User: How does this starting nanobody sit on its target, a glutaredoxin domain-containing protein?

Target: MVEIIMFTGDTCGKCKGAKFNLGNLPPEAKEKLNLIERNVDQDPMAKRILTEKMGLNTLPTFVIDGNYDKPLIGFEENMGKIMEVLGL

Starting design: QVQLVESGGGSVQAGGSLRLSCAASGNASSLKLMGWFRQGPGKEREGVASILPEYGRTYYTDSVKGRFTISQDNAKNTIYLQMNSLKPEDTAMYFCAGLSSYTFGFLKPELYSYWGRGTQVTVSS

Predicted starting complex, target first:
């Protein structure tokens, strides 16, 4: 199981694209994935984690297996890493 | 703005081989995902194989694994489908398709934007 936290927002078009594409994962990859969405516009703790703990204001941002020290900023920019951790 | 042209189709007996080519022109460098799809008589179009040109990673539907190989020649903006050990059930119109964005729906035809006109493959018993 790979945990991926995806930080999103209410007006984030790229976040919608990322969610759509992650929904199209092959079944084998879906079995490995625990995807947790944290919407920073609806979850003040998620906003503080993104902006204060990680120092970021870019969405979507991904954290793999609780590694907040190495966030993945942007979906298309990190598609290769996401494929790698999911065995694609 | 991207044109895809397939070639290499034809008739072959079961157990034979064919190689399909798909040449991309126009703004071909914008393609992030390319693939081969097929449609048999009375069936819906289904994914066969796809490739991410930048990563060189390939994906296959289960029924062709071990028999078909997708490959690329980036210098010519061309992908290929080597089809070995052909079966009558492989008979279909084969289409080349492309997409200028990323998706994990590698074999989902509804997600591809650019399509060739197709090349017929007929496998007789």
């Amino acid at each position: 199981m790979v945990e991926i936290i995806m930080f999103t927002g209410d007006t984030c078009g790229k976040c919608k694209g990322a969610k759509f594409n992650l929904g199209n994962l092959p079944p084998e990859a879906k079995e490995k994935l625990n995807l947790i969405e944290r919407n920073v516009d609806q979850d003040p703790m998620a906003k503080r984690i993104l902006t204060e703990k990680m120092g970021l204001n870019t969405l979507p941002t991904f954290v793999i297996d609780g590694n907040y020290d190495k966030p993945l900023i942007g979906f298309e920019e990190n598609m290769g890493k996401i494929m790698e951790v999911l065995g694609l | 703005q991207v044109q895809l042209v397939e070639s290499g189709g034809g008739s072959v007996q079961a157990g034979g081989s064919l190689r399909l080519s798909c040449a991309a022109s126009g703004n071909a460098s914008s393609l992030k995902l390319m693939g081969w799809f097929r449609q048999g008589p009375g069936k819906e179009r289904e994914g066969v194989a796809s490739i991410l040109p930048e990563y060189g990673r390939t994906y296959y539907t289960d029924s062709v694994k071990g028999r078909f190989t997708i490959s690329q020649d980036n210098a010519k903006n061309t992908i290929y489908l080597q089809m070995n050990s052909l079966k009558p059930e492989d008979t279909a119109m084969y289409f080349c398709a492309g997409l200028s964005s990323y998706t994990f729906g590698f074999l989902k035809p509804e997600l591809y934007s650019y399509w060739g006109r197709g090349t017929q493959v007929t496998v007789s018993s």

Advisor: It has no reliably predicted placement. All structures and binding effects here are computed, and none are measured. Numbering runs sequentially along each chain rather than by an antibody scheme, and replacements are always in the binder.

User: The first trial is K to E at position 108. Is this variant predicted to be the better binder?

Advisor: No, predicted worse. The replacement reverses a charge in CDR3, but neither design settles into a dependable pose, so contacts cannot explain the loss.

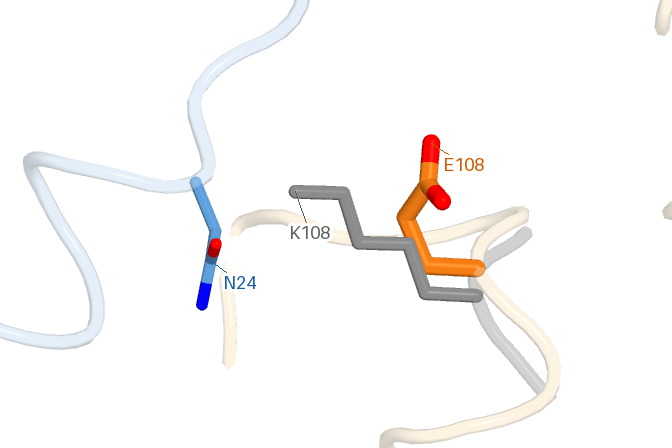
K to E at position 108, with the old side chain gray, the new one orange and target N24 blue. Here and below, any dashes link polar atoms that lie close in one sampled model; the text follows the consensus of the predictions, so the two can differ.

User: Is K to N at position 108 going to bind the target worse?

Advisor: Yes, predicted worse, again without a trustworthy pose. Since both acidic and neutral replacements lose, lysine's charge or length may matter.

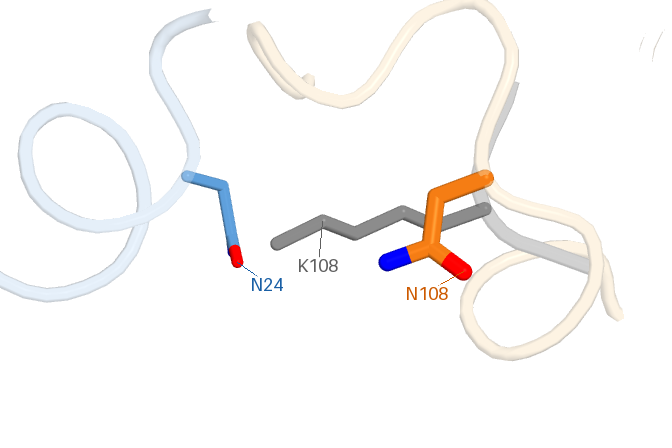
K to N at position 108, with target N24.

User: Should F to W at position 104 be considered a downgrade from the incumbent?

Advisor: Yes, a predicted downgrade. This enlarges a CDR3 aromatic, but the placement stays too uncertain to show why that hurts.

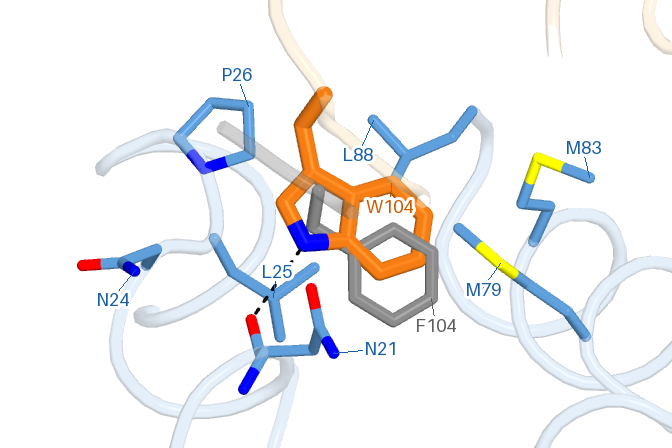
F to W at position 104, with target residues including N21, L25 and M79.

User: Where does L to P at position 52, with G to I at position 105, stand?

Advisor: Behind the incumbent in predicted binding. Both replacements restrict the backbone, in CDR2 and CDR3 respectively, but no credible pose links either to the loss.

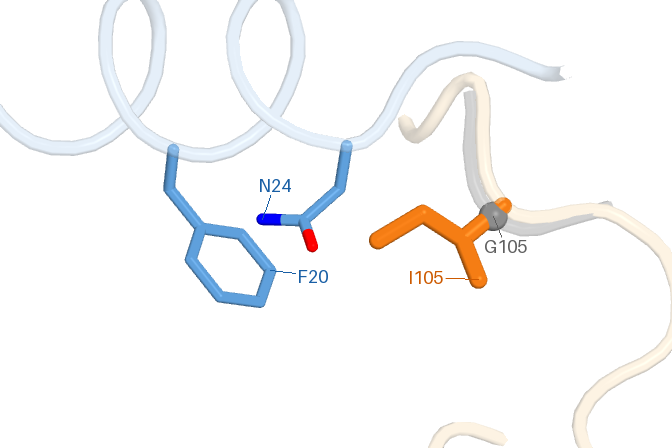
G to I at position 105, with target F20 and N24.

User: Is L to S at position 52 predicted to bind better?

Advisor: No, predicted comparable. A small polar residue seems tolerated, though the pose remains unresolved. The starting design stays the incumbent.

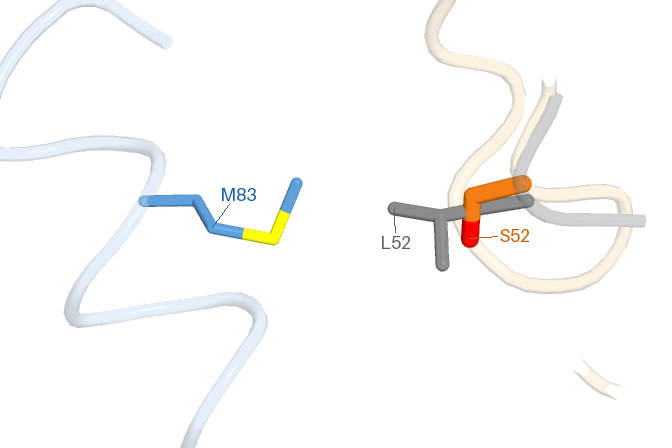
L to S at position 52, with target M83.

User: Will R to H at position 57, with Y to S at position 102, bind worse?

Advisor: No, predicted better, and both carry forward. A defined pose emerges, with binder H57 in CDR2 against target M83 and binder S102 in CDR3 against target M79. Shorter side chains may let the loops approach these helical methionines, but neither replacement can be credited alone.

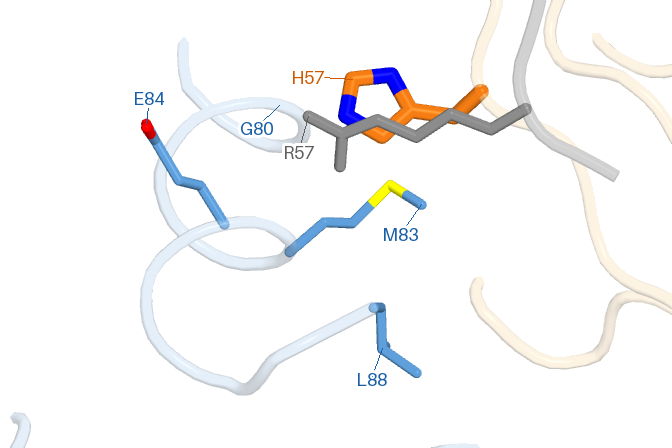
R to H at position 57, with target G80, M83, E84 and L88.

User: Should S to F at position 102 count as a downgrade?

Advisor: No, a predicted upgrade, and the new incumbent. Both residues touch target M79, whose nonpolar side chain plausibly suits phenylalanine better. Elsewhere the changes are mixed: binder G105 gains a backbone-to-backbone hydrogen bond with target N24, binder Y55 loses its bond to the target's E76 backbone, and binder F104 leaves target M79 and I82.

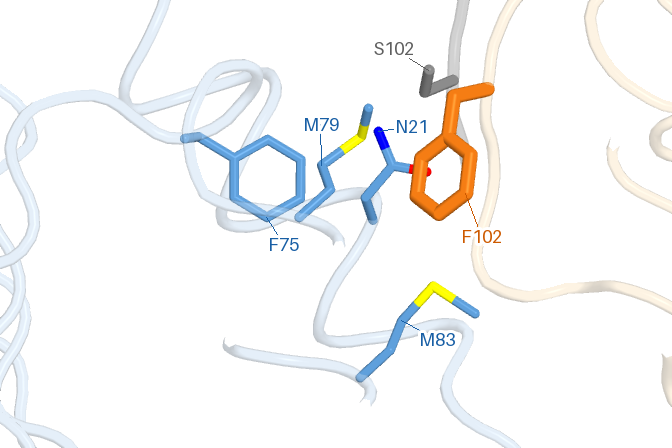
S to F at position 102, with target N21, F75, M79 and M83.

User: Where does Y to D at position 59, with T to F at position 103, stand?

Advisor: Behind the incumbent, by prediction. Binder Y59 in CDR2 lies against target P26, E28 and L88 and hydrogen-bonds to E28. Aspartate only grazes P26, and E28 may repel it. Binder F103 trades threonine's hydrogen bond to target N21 for packing against target F20 and N21. Either replacement could be responsible.

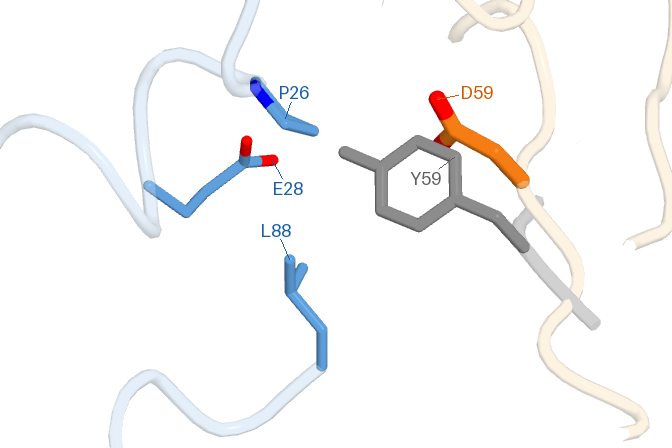
Y to D at position 59, with target P26, E28 and L88.

User: This trial combines Y to W at position 55, H to Y at position 57, F to I at position 102 and S to D at position 113. Is it predicted to bind better?

Advisor: Yes, predicted better, and all are kept. In CDR2, residue 55 shifts from target M79 to G80 and M83, while residue 57 adds target L88 to M83. In CDR3, I102 retains target M79, and residue 113 makes no lasting contact either way.

Binder F104 regains target M79 and I82, and binder K108 meets target N24, although binder Y59 loses target L88 and binder G105 loses its backbone bond. Broader nonpolar coverage may explain the combined gain.

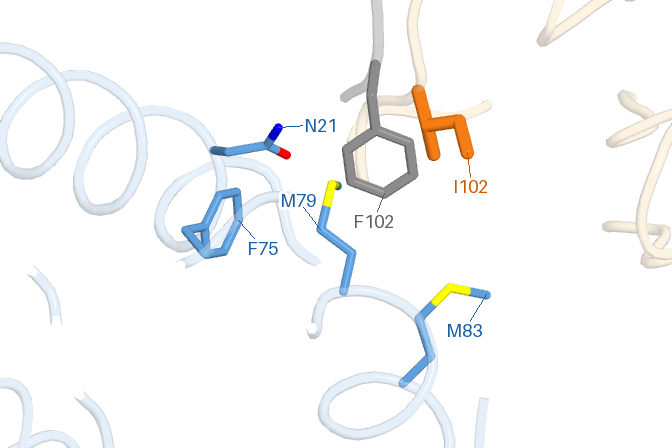
F to I at position 102, with target N21, F75, M79 and M83.

User: Will binding worsen with L to I at position 52, W to D at position 55, Y to F at position 57 and Y to I at position 59?

Advisor: Yes, predicted far worse, with no dependable pose. Binder L52 only brushes target M83 in the incumbent. Likelier causes are putting a charge where binder W55 covers target G80 and M83, or removing binder Y59's hydrogen bond to target E28.

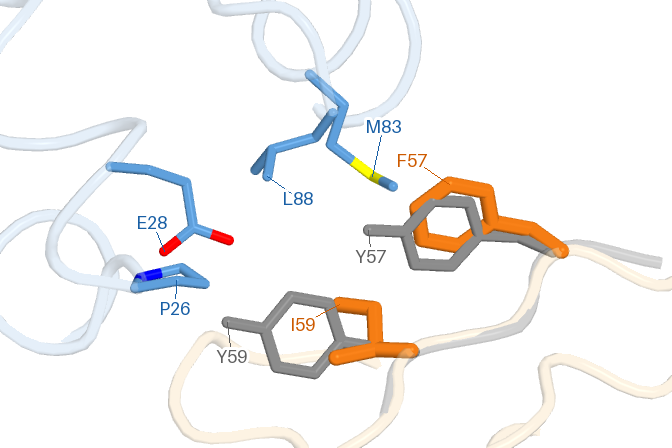
Y to F at position 57 and Y to I at position 59, overlaid on the earlier pose with target P26, E28, M83 and L88.

User: Is Y to G at position 59, with T to I at position 103, a downgrade?

Advisor: Yes, a large predicted downgrade, and the placement becomes uncertain. Glycine removes the ring against target P26 and E28, while isoleucine lacks threonine's hydroxyl for bonding to target N21. Both losses may contribute.

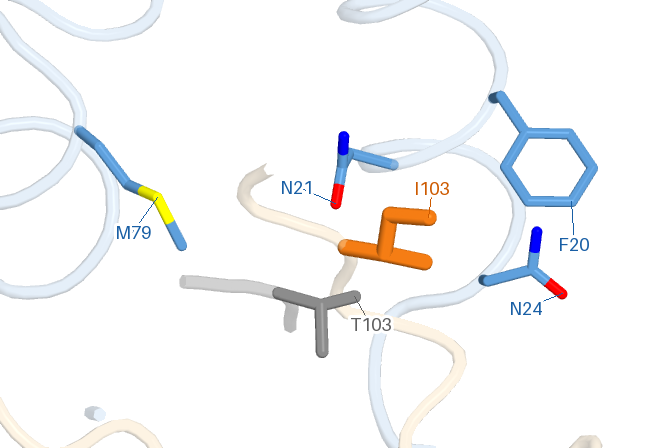
T to I at position 103, with target F20, N21, N24 and M79.

User: Where does F to S at position 104 stand against the incumbent?

Advisor: Far behind in predicted binding, with no settled pose. Binder F104 nestles among target N21, L22, L25, F75, M79, I82 and M83, and its backbone hydrogen-bonds to N21. Serine presumably cannot fill this mostly hydrophobic pocket. As a lone replacement, it points to F104 as an anchor.

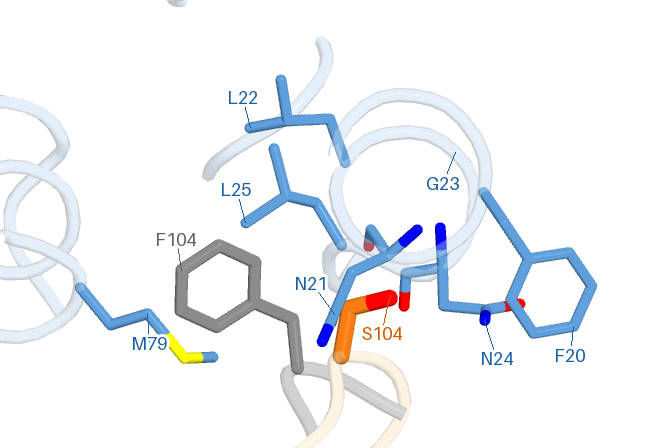
F to S at position 104, overlaid on the earlier pose with target residues including N21, L22, L25 and M79.

User: Is Y to R at position 59, with G to H at position 105, predicted to bind better?

Advisor: No, predicted far worse, without a reliable placement. Arginine could in principle pair with target E28, but it sacrifices tyrosine's ring. Binder G105 only skims target N24, yet histidine might crowd that spot or strain the loop.

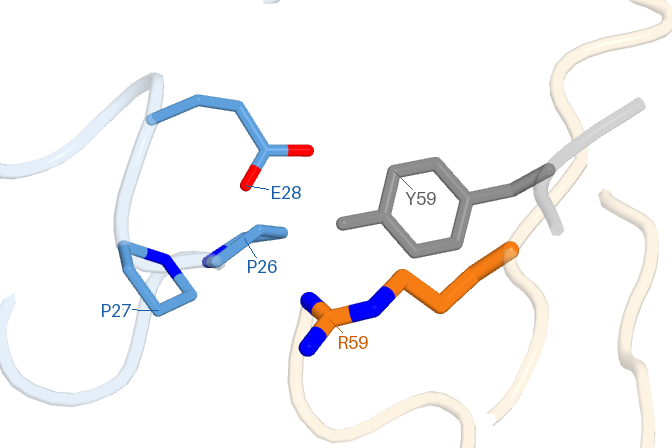
Y to R at position 59, with target P26, P27 and E28.

User: Will I to F at position 102, with T to Y at position 103, bind worse?

Advisor: No, predicted better, making this the incumbent. Binder residue 102 moves from target M79 to F20 and N21. Binder Y103 bonds to target N21 through its backbone, hydrogen-bonds to target E76, and rests against E76 and M79. The rings may work together to span both target helices.

Binder F106 gains target L25, binder Y57 trades target M83 and L88 for G80, and binder Y59 trades packing against target E28 for L88.

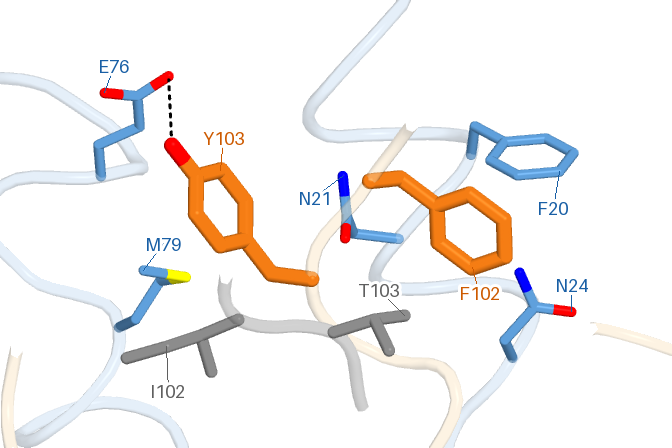
I to F at position 102 and T to Y at position 103, with target F20, N21, N24, E76 and M79.

User: Should Y to W at position 57, with Y to L at position 103, be considered a downgrade?

Advisor: Yes, a large predicted downgrade. Binder L103 keeps the backbone bond to target N21 and touches target F75 and M79, but loses tyrosine's contacts with E76. That may outweigh the gains: binder W57 adds target M83, binder K32 forms a salt bridge with target E76, and binder K108 engages target N24. Contacts alone don't explain so large a drop.

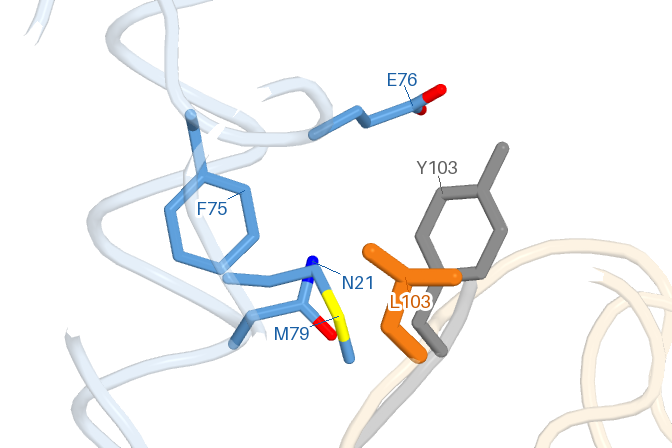
Y to L at position 103, with target N21, F75, E76 and M79.

User: Where does F to N at position 102, with F to V at position 104, stand?

Advisor: Far behind the incumbent by prediction, with no convincing pose. Asparagine removes the ring against target F20 and N21, and valine, though hydrophobic, is probably too short for binder F104's pocket.

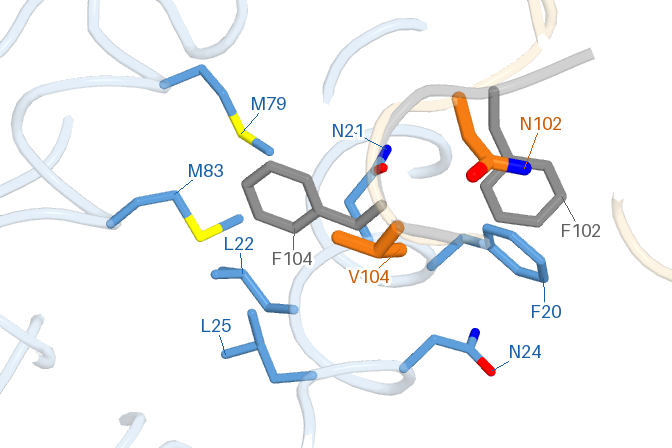
F to N at position 102 and F to V at position 104, with target residues including F20, N21, L25 and M79.

User: Which design is best overall?

Advisor: The incumbent, predicted to bind far better than the start, with a confidently modelled interface. Its new residues are W55, Y57, F102, Y103 and D113.

Final design: QVQLVESGGGSVQAGGSLRLSCAASGNASSLKLMGWFRQGPGKEREGVASILPEWGYTYYTDSVKGRFTISQDNAKNTIYLQMNSLKPEDTAMYFCAGLSSFYFGFLKPELYDYWGRGTQVTVSS

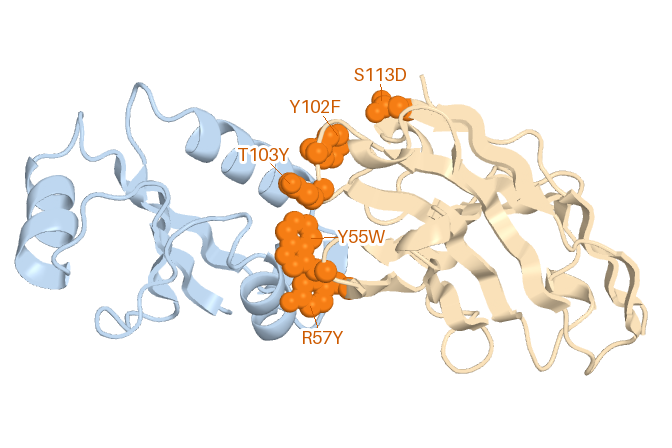
The final complex, with the target pale blue, the binder pale orange and side chains differing from the start as orange spheres.

User: What does this target want from a binder?

Advisor: The predictions favor an aromatic CDR3. Binder F104 has the clearest support, filling the pocket around target L22, L25, F75, M79 and M83. Binder F102 covers target F20 and N21, while binder Y103 combines packing with a hydrogen bond to target E76. Binder F106 covers target L25, P26 and L88, and binder K108 and L111 meet target N24.

In CDR2, they favor rings at 55 and 57 against target M79 and G80, and tyrosine at 59 to lie against target P26 and L88 while bonding to E28.

They argue against shrinking F104 and, in the starting design, against tryptophan there or glutamate or asparagine at 108. Replacing Y59, or putting aspartate at 55, asparagine at 102 or leucine at 103, also looks unfavorable, though that evidence comes only from combined replacements.